# Side-chain changes in a minibinder against the HscB homolog

The starting design is a helical, 71-residue minibinder set against the co-chaperone protein HscB homolog of Neisseria meningitidis serogroup C / serotype 2a. All structures and binding outcomes here are computed, not measured.

Target sequence: MSQYFTLFRIEPAFDIDTENLEQTYRALAARFHPDKFASASAFEQKQAVMMSSTINDAYRTLKNPIDRAAYLLKTSGIDADAPEHTAFAPEFLMQQMEWRETLMEARAGNDLESLKNLDNEIRDEQEKLFCGLKQSFARQDYDTAAQQVRQGRFLDKLRNEISSAL

Starting design: MSRKDRLVELFAEILEDFVDLYGLPIDEEVRRLIEESERRFRRLIDNGKFEEAIELLQEALKEIVRLARRR

Co-folded model of the target and the binder:
Amino acid sequence: MSQYFTLFRIEPAFDIDTENLEQTYRALAARFHPDKFASASAFEQKQAVMMSSTINDAYRTLKNPIDRAAYLLKTSGIDADAPEHTAFAPEFLMQQMEWRETLMEARAGNDLESLKNLDNEIRDEQEKLFCGLKQSFARQDYDTAAQQVRQGRFLDKLRNEISSAL
Amino acid sequence: MSRKDRLVELFAEILEDFVDLYGLPIDEEVRRLIEESERRFRRLIDNGKFEEAIELLQEALKEIVRLARRR
Repeated sequence: MSQYFTLFRIEPAFDIDTENLEQTYRALAARFHPDKFASASAFEQKQAVMMSSTINDAYRTLKNPIDRAAYLLKTSGIDADAPEHTAFAPEFLMQQMEWRETLMEARAGNDLESLKNLDNEIRDEQEKLFCGLKQSFARQDYDTAAQQVRQGRFLDKLRNEISSAL
Repeated sequence: MSRKDRLVELFAEILEDFVDLYGLPIDEEVRRLIEESERRFRRLIDNGKFEEAIELLQEALKEIVRLARRR
């Protein structure tokens, strides 16, 4: 059941052409824009709004590599966000503490250069994680992929906090 | 603020972020878990037991998972 991939006419996979995804999103969003249904029935107008909402949800899910991975795992019967068997390596937790301390200090000093440097460092770690996810899906190692999704959510959240401070 | 105070605050932030990622409301049970874990974390840091403090963080994250399973 890969509804989102089908909507965008692409094969379910972790490694997808994101430029093509965005182009397809723009075409779908334009097709279901309210202006196209101005003379349609109220029922048809409501259906267009619902389709537009589905298109937006699918794009947001498939655009983000971590949400895409979680969605793929769900279609394989694995809920990466399920509350069972969560284990984080001590090294990952130590890194989280160090990054958050750097963020706290940079925000307190309004140090935009430190914020940008931290964001770049975490982005580099995200890129390593994405390469790992690609390998995990290629090997059908869904337990590792699920662990990588959980780590990725912490990285996404931290980068969002940094972006808000910029 | 002292570095120890900052570390305790960051410990709590990680737990709160995890609670948020699991969609748990911050109710009285979650709040109690975080507060008790903070007190234990501070004692370990005060005694220079940093590896044990990281283990406590791992255990607190597992406890959050248990709370999520109970709804």

Binder helix 1 runs from a charged patch at target Glu101 and Glu105, across Met97 and Arg100, to Phe154 and Lys157. Binder helix 3 covers target Pro83, Phe88, Pro90, Leu93 and Met94. Every mutation is in the binder. Each variant is built on the running best and replaces it only if predicted to bind better.

1. Q: After Gln58Trp/Lys62His, does the binder hold the target more or less avidly?
A: Far less avidly, the prediction says. Gln58 hydrogen-bonds to the backbone of target Phe88; the bulky Trp58 gives up that bond and trades target Pro90 for Ala87. His62 hydrogen-bonds to target Thr86, which Lys62 only grazes. Neither mutation can be blamed alone, and the start remains the running best.

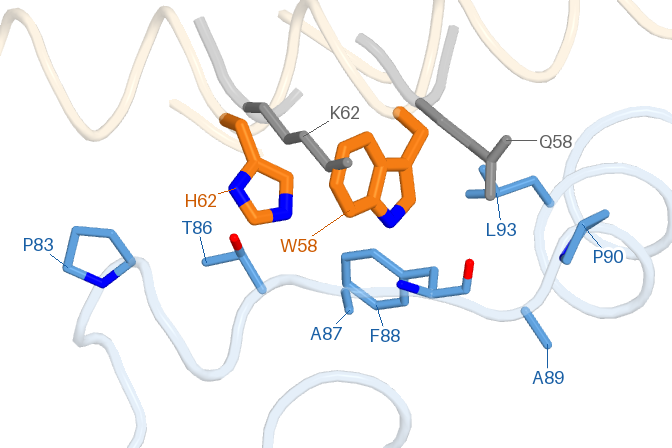
Gln58Trp/Lys62His, with old side chains in gray, new ones in orange, and target residues including Thr86, Ala87 and Phe88 in blue. Throughout, dashed lines are the polar contacts of just the one model drawn; some don't hold up in repeat predictions, and the text doesn't count them.

2. Q: Leu21Ile/Val65Ala: keep or toss?
A: Keep; predicted binding improves slightly. Ile21 stays against target Arg153 and Phe154 but leaves Lys157, while the smaller Ala65 holds target Pro83 and adds Thr86. Less bulk may let helix 3 settle closer, though the two effects are not separated. Both mutations enter the running best.

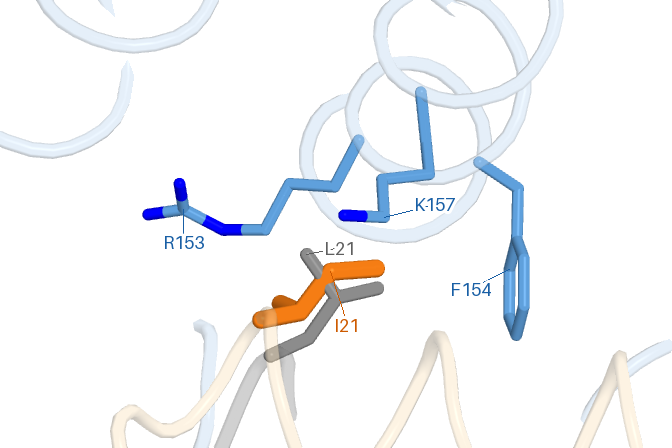
Leu21Ile beside target Arg153, Phe154 and Lys157.

3. Q: Up, down, or flat: binding after Phe18His/Ala65Val?
A: Far down, as computed. Phe18 nestles among target Thr86, Phe88 and Phe154; the more polar His18 leaves them for a hydrogen bond to the Pro83 backbone. Val65 adds target Glu84. Since valine merely restores the starting residue, lost packing at position 18 is the likelier cause.

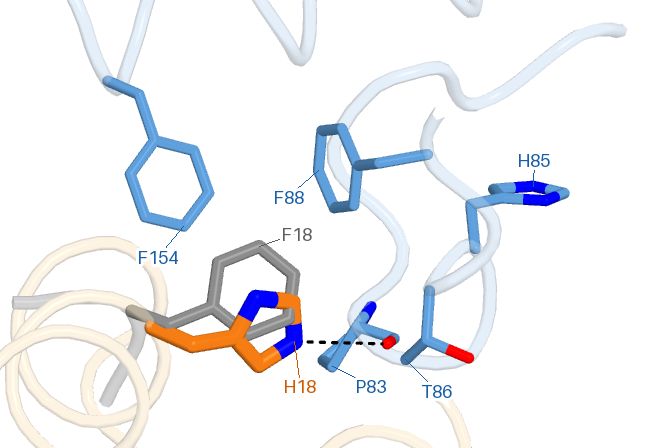
Phe18His among target Pro83, Thr86, Phe88 and Phe154.

4. Q: Does Asp20Glu/Gln58Gly make binding more or less avid?
A: Apparently neither; predicted binding looks unchanged. Glu20 preserves the salt bridge to target Lys157. Gly58 loses both the contact with target Ala87 and the hydrogen bond to the Phe88 backbone, suggesting that this bond is dispensable.

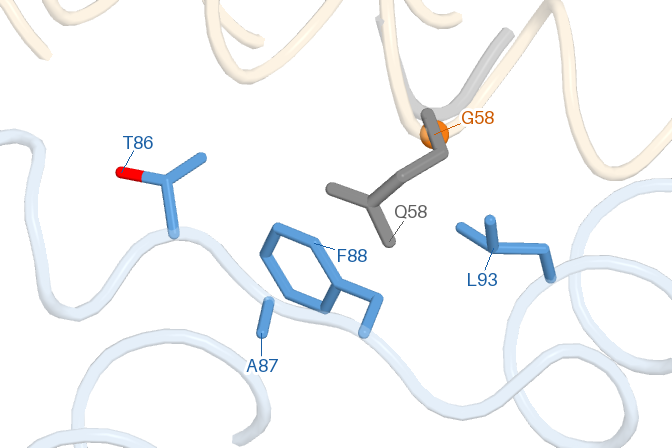
Gln58Gly near target Ala87, Phe88 and Leu93.

5. Q: Arg3Lys/Ile21Tyr: keep or toss, as far as binding goes?
A: Toss; modelled binding worsens. Lys3 fails to sustain arginine's salt bridge to target Glu101. Tyr21 hydrogen-bonds to target Asp81 and Arg153 but comes off Phe154. The new polar bonds may not repay these losses, and either mutation could be responsible.

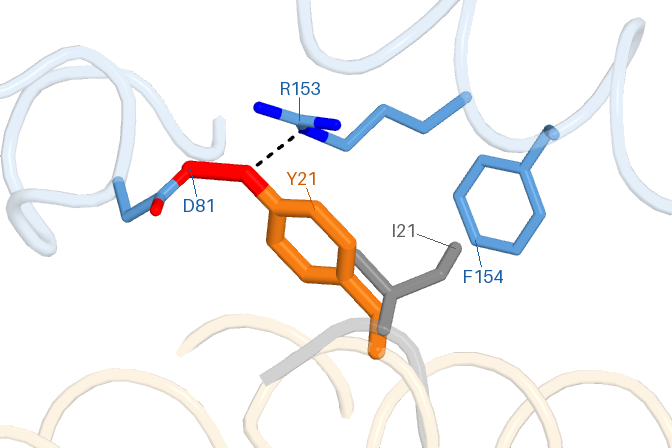
Ile21Tyr with target Asp81, Arg153 and Phe154.

6. Q: Up, down, or flat after Gln58Tyr/Arg66Val?
A: Flat, by prediction. Tyr58 lies against target Ala87 and Phe88, and the backbone hydrogen bond shifts from Phe88 to Thr86. Val66 touches target Pro83 as arginine does. An aromatic ring can evidently fit at position 58, so aromaticity alone does not explain variant 1.

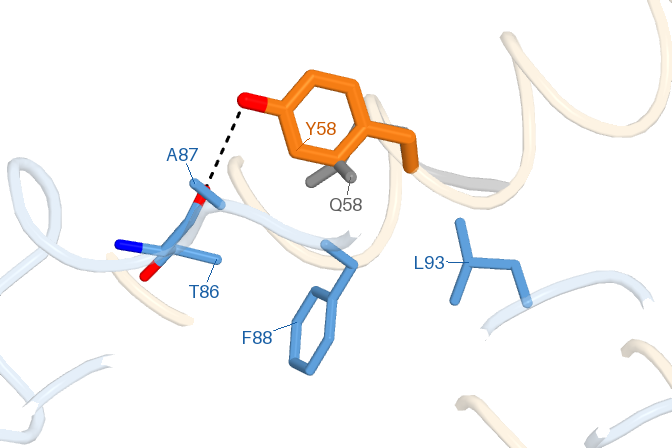
Gln58Tyr beside target Thr86, Ala87 and Phe88.

7. Q: After Ile14Met/Asp20Glu, is the target bound more or less avidly?
A: Less avidly, in the computed result. Met14 retains target Gln96, Met97 and Arg100 but loses Phe154, while Glu20 still pairs with target Lys157. Glu20 appears harmless in variant 4, so flexible methionine probably fills this spot less well than branched isoleucine.

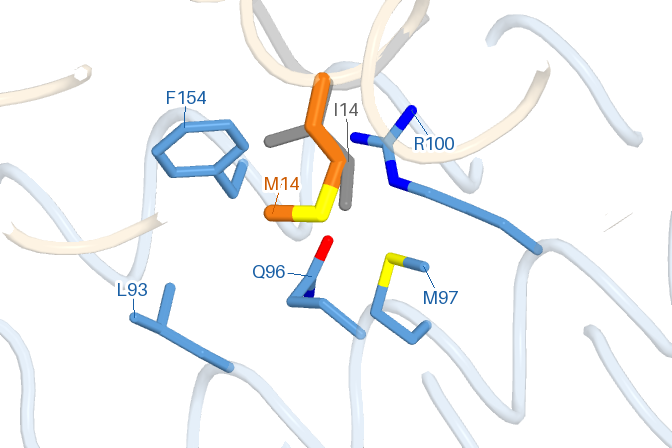
Ile14Met among target Gln96, Met97, Arg100 and Phe154.

8. Q: Keep or toss Glu13Val/Arg66Phe?
A: Either; predicted binding is about the same, so the running best stands. Val13 rests on target Arg100, which Glu13 only brushes, and Phe66 takes over the contact with target Pro83. Neither position seems to need its charge.

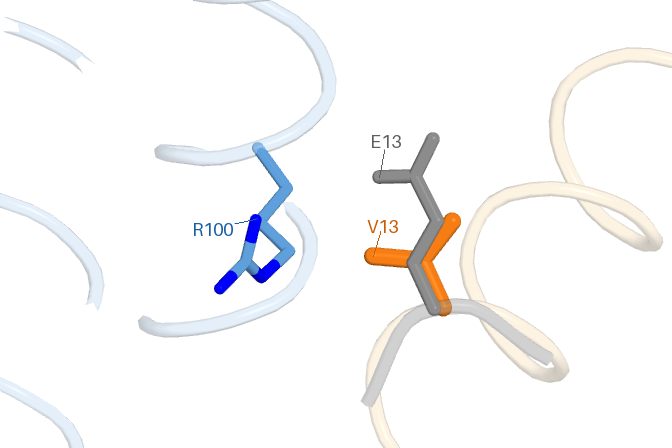
Glu13Val next to target Arg100.

9. Q: Is binding up, down, or flat with Asp20Glu/Arg69Asp?
A: Flat, as modelled. Glu20 again bridges to target Lys157. Asp69 stays on target Pro83, but reversing the charge removes the salt bridge to Glu84, which therefore seems to contribute little.

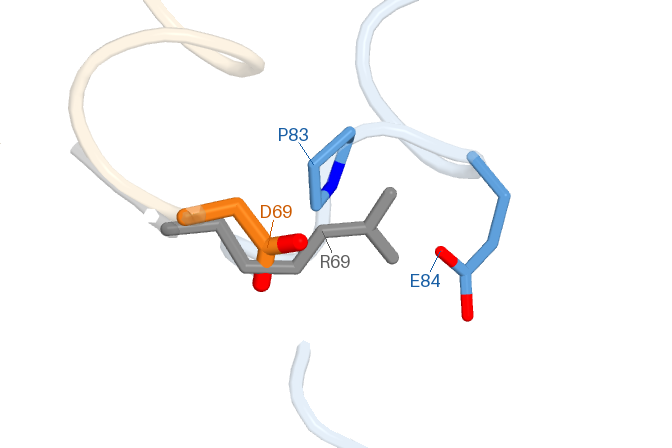
Arg69Asp beside target Pro83 and Glu84.

10. Q: With Ile21Arg/Gln58Ala, does the binder bind more or less avidly?
A: Neither, it seems; the prediction hardly moves. Arg21 covers target Arg153 and Phe154 as isoleucine does, perhaps using the hydrocarbon part of its side chain. Ala58 gives up the hydrogen bond and only skims target Phe88 and Leu93, again suggesting that glutamine is optional.

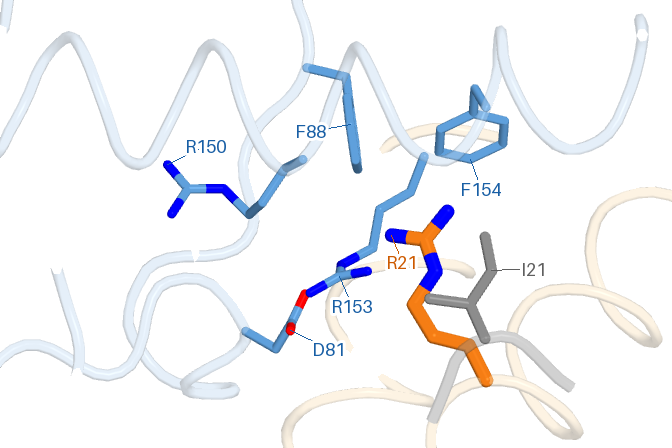
Ile21Arg near target Arg150, Arg153 and Phe154.

11. Q: Phe18Met/Asp20Tyr: keep or toss?
A: Either; computed binding is essentially unaffected, and the pair is not carried forward. Met18 loses target Phe88 but, unlike His18, holds on to Thr86 and Phe154. Tyr20 leans on target Lys157 without a salt bridge. Position 18 apparently can do without a ring.

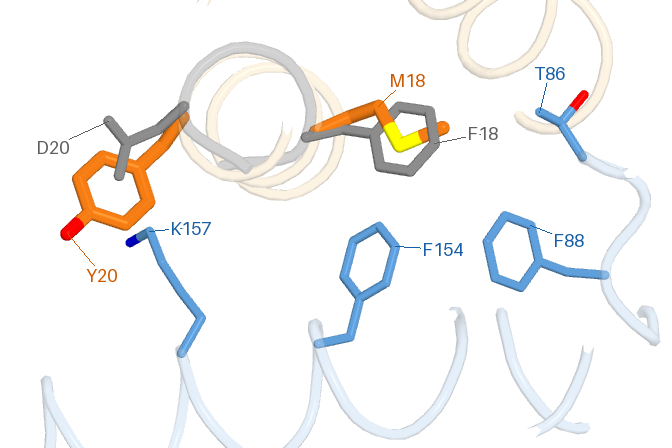
Phe18Met/Asp20Tyr with target Thr86, Phe88, Phe154 and Lys157.

12. Q: Up, down, or flat: binding after Glu13Asp/Leu61Val?
A: Sharply down, by prediction. The local contacts do not explain it: Asp13 remains marginal at target Arg100, and Val61 still meets target Phe88. Elsewhere, binder Arg3 and Arg6 lose their salt bridges to target Glu101. The shorter side chains might alter how the helices sit, but neither is tested alone.

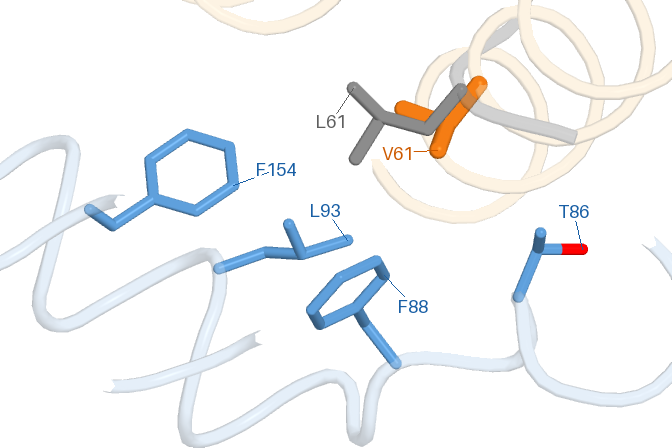
Leu61Val near target Phe88, Leu93 and Phe154.

13. Q: After Asp17Tyr/Arg66Tyr, is binding more or less avid?
A: Much less avid, as modelled. Tyr17 adds packing against target Arg153 and Phe154 but forfeits the salt bridge to Arg100, and binder Asp20 loses its bridge to target Lys157. Tyr66 stays on target Pro83. Because position 66 accepts valine and phenylalanine, replacing the small acid at 17 is the likelier cause.

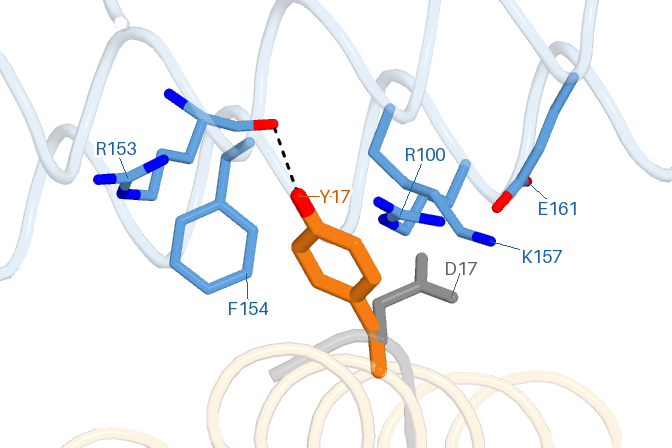
Asp17Tyr among target Arg100, Arg153, Phe154 and Lys157.

14. Q: Keep or toss Ile54Glu/Lys62Tyr?
A: Either; predicted binding holds level, and the running best is unchanged. Glu54 keeps target Pro90 but drops Leu93 and Met94, while position 62 moves from target Thr86 to Pro83. The contacts leave it unclear why losing this hydrophobic packing costs so little.

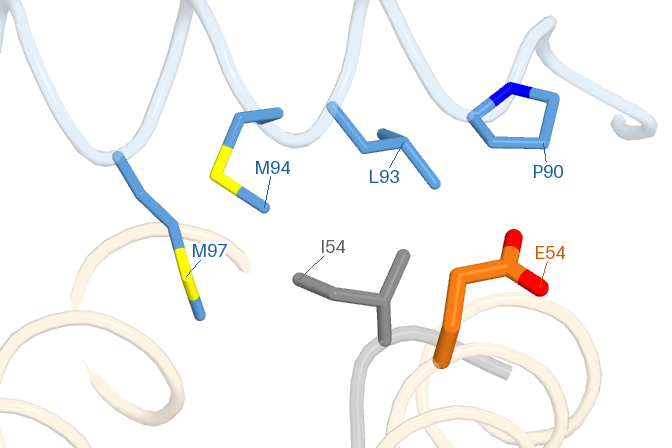
Ile54Glu beside target Pro90, Leu93 and Met94.

15. Q: Does Ile21Trp/Gln58Leu send binding up, send it down, or leave it flat?
A: Flat, the computation suggests. Trp21 retains target Arg153 and Phe154 and reaches Arg150. Leu58 rests against target Phe88 in place of bonding to its backbone. The added hydrophobic bulk brings no evident net gain.

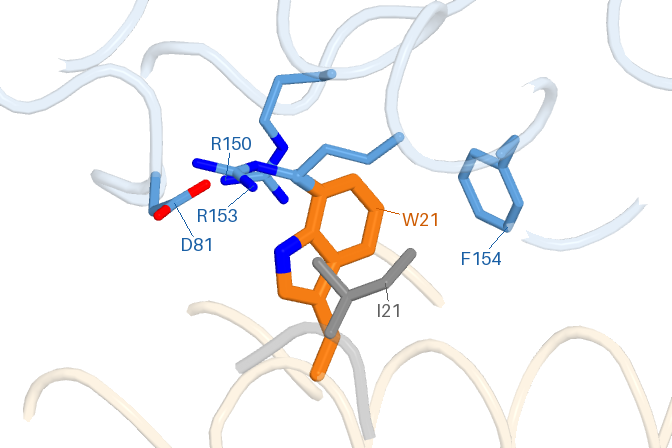
Ile21Trp with target Arg150, Arg153 and Phe154.

16. Q: After Leu10Ile/Gln58Asp, does the binder hold on more or less avidly?
A: Slightly more avidly, by prediction. Ile10 touches target Met97, Arg100, Glu101 and Met104, just as leucine does. Asp58 sits against target Leu93 instead of Ala87, and binder Phe41 now reaches target Met97. A subtly better fit is plausible, though neither mutation can claim it alone. Both join the running best.

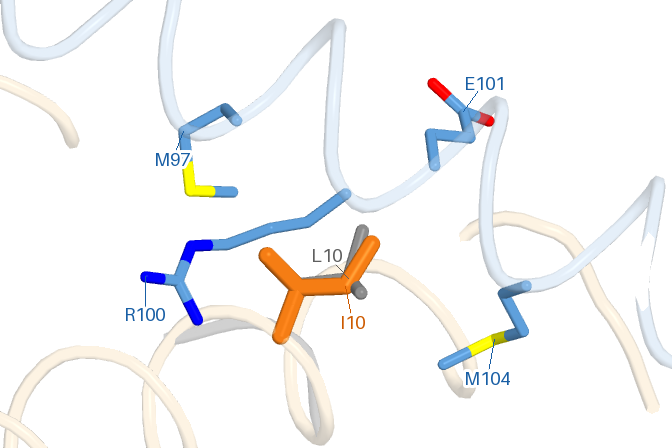
Leu10Ile among target Met97, Arg100, Glu101 and Met104.

17. Q: Glu9Phe/Ile10Tyr: keep or toss?
A: Either; modelled binding scarcely changes, so Glu9 and Ile10 stay. Phe9 preserves the contact with target Met104. Tyr10 keeps isoleucine's partners and adds a hydrogen bond to target Glu101. Binder Arg3 and Arg6 lose salt bridges to target Glu101 and Glu105 respectively, possibly offsetting any gain.

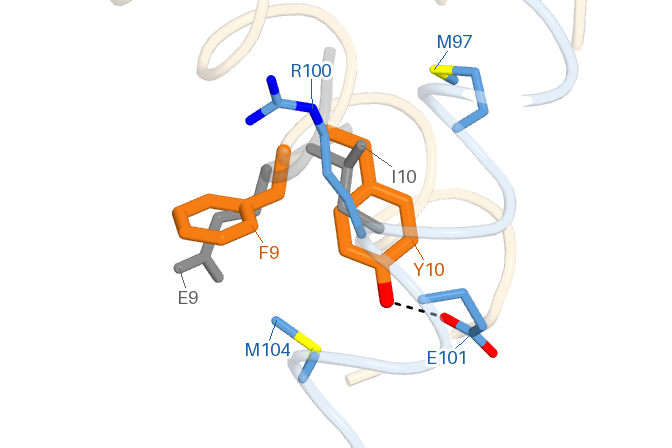
Glu9Phe/Ile10Tyr beside target Met97, Arg100, Glu101 and Met104.

18. Q: Up, down, or flat: binding after Phe18Glu/Phe50Tyr?
A: Up, as predicted. Glu18 leaves target Thr86 and Phe88, stays on Phe154 and forms a salt bridge with Arg150, which binder Tyr22 now also touches. Position 50 has no lasting target contact before or after, so the new charge pair is the likelier explanation, though it is not isolated. Both mutations are carried into the running best.

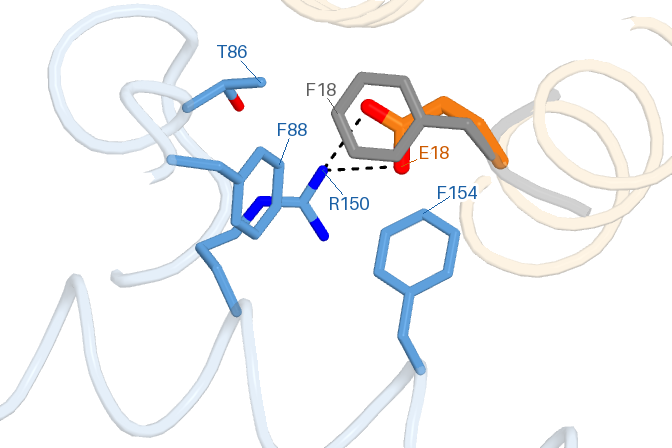
Phe18Glu among target Thr86, Phe88, Arg150 and Phe154.

The overall best is variant 18, which carries Leu10Ile/Phe18Glu/Leu21Ile/Phe50Tyr/Gln58Asp/Val65Ala. It is predicted to bind far better than the start, and its interface is modelled with confidence.

Final design: MSRKDRLVEIFAEILEDEVDIYGLPIDEEVRRLIEESERRFRRLIDNGKYEEAIELLDEALKEIARLARRR

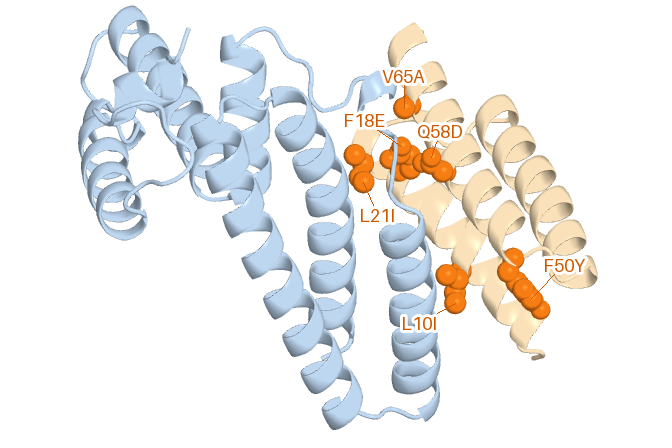
The whole final complex, with the target in pale blue, the binder in pale orange and side chains that differ from the start as orange spheres.

What does this target want from a binder? The predictions favor a helix 1 with branched hydrophobic residues flanked by complementary charges. Ile10 and Ile14 cover target Met97 and Arg100, and Ile21 covers target Arg153 and Phe154. Binder Arg3 and Arg6 face the target's acidic Glu101 and Glu105 patch, while Asp17, Glu18 and Asp20 pair with target Arg100, Arg150 and Lys157 respectively. Of these acids, Asp20 looks readily replaceable, and every tolerated residue at position 18 touches target Phe154.

On helix 3, the predictions favor Leu61 against target Phe88 and a small Ala65 against target Pro83. Asp58 hydrogen-bonds to the target Phe88 backbone in the final model, although positions 58 and 66 accept varied chemistry. The results argue against methionine at 14, tyrosine at 17 and histidine at 18, each inferred from a paired change, and against Gln58Trp/Lys62His, Arg3Lys/Ile21Tyr and Glu13Asp/Leu61Val, where the blame cannot be divided.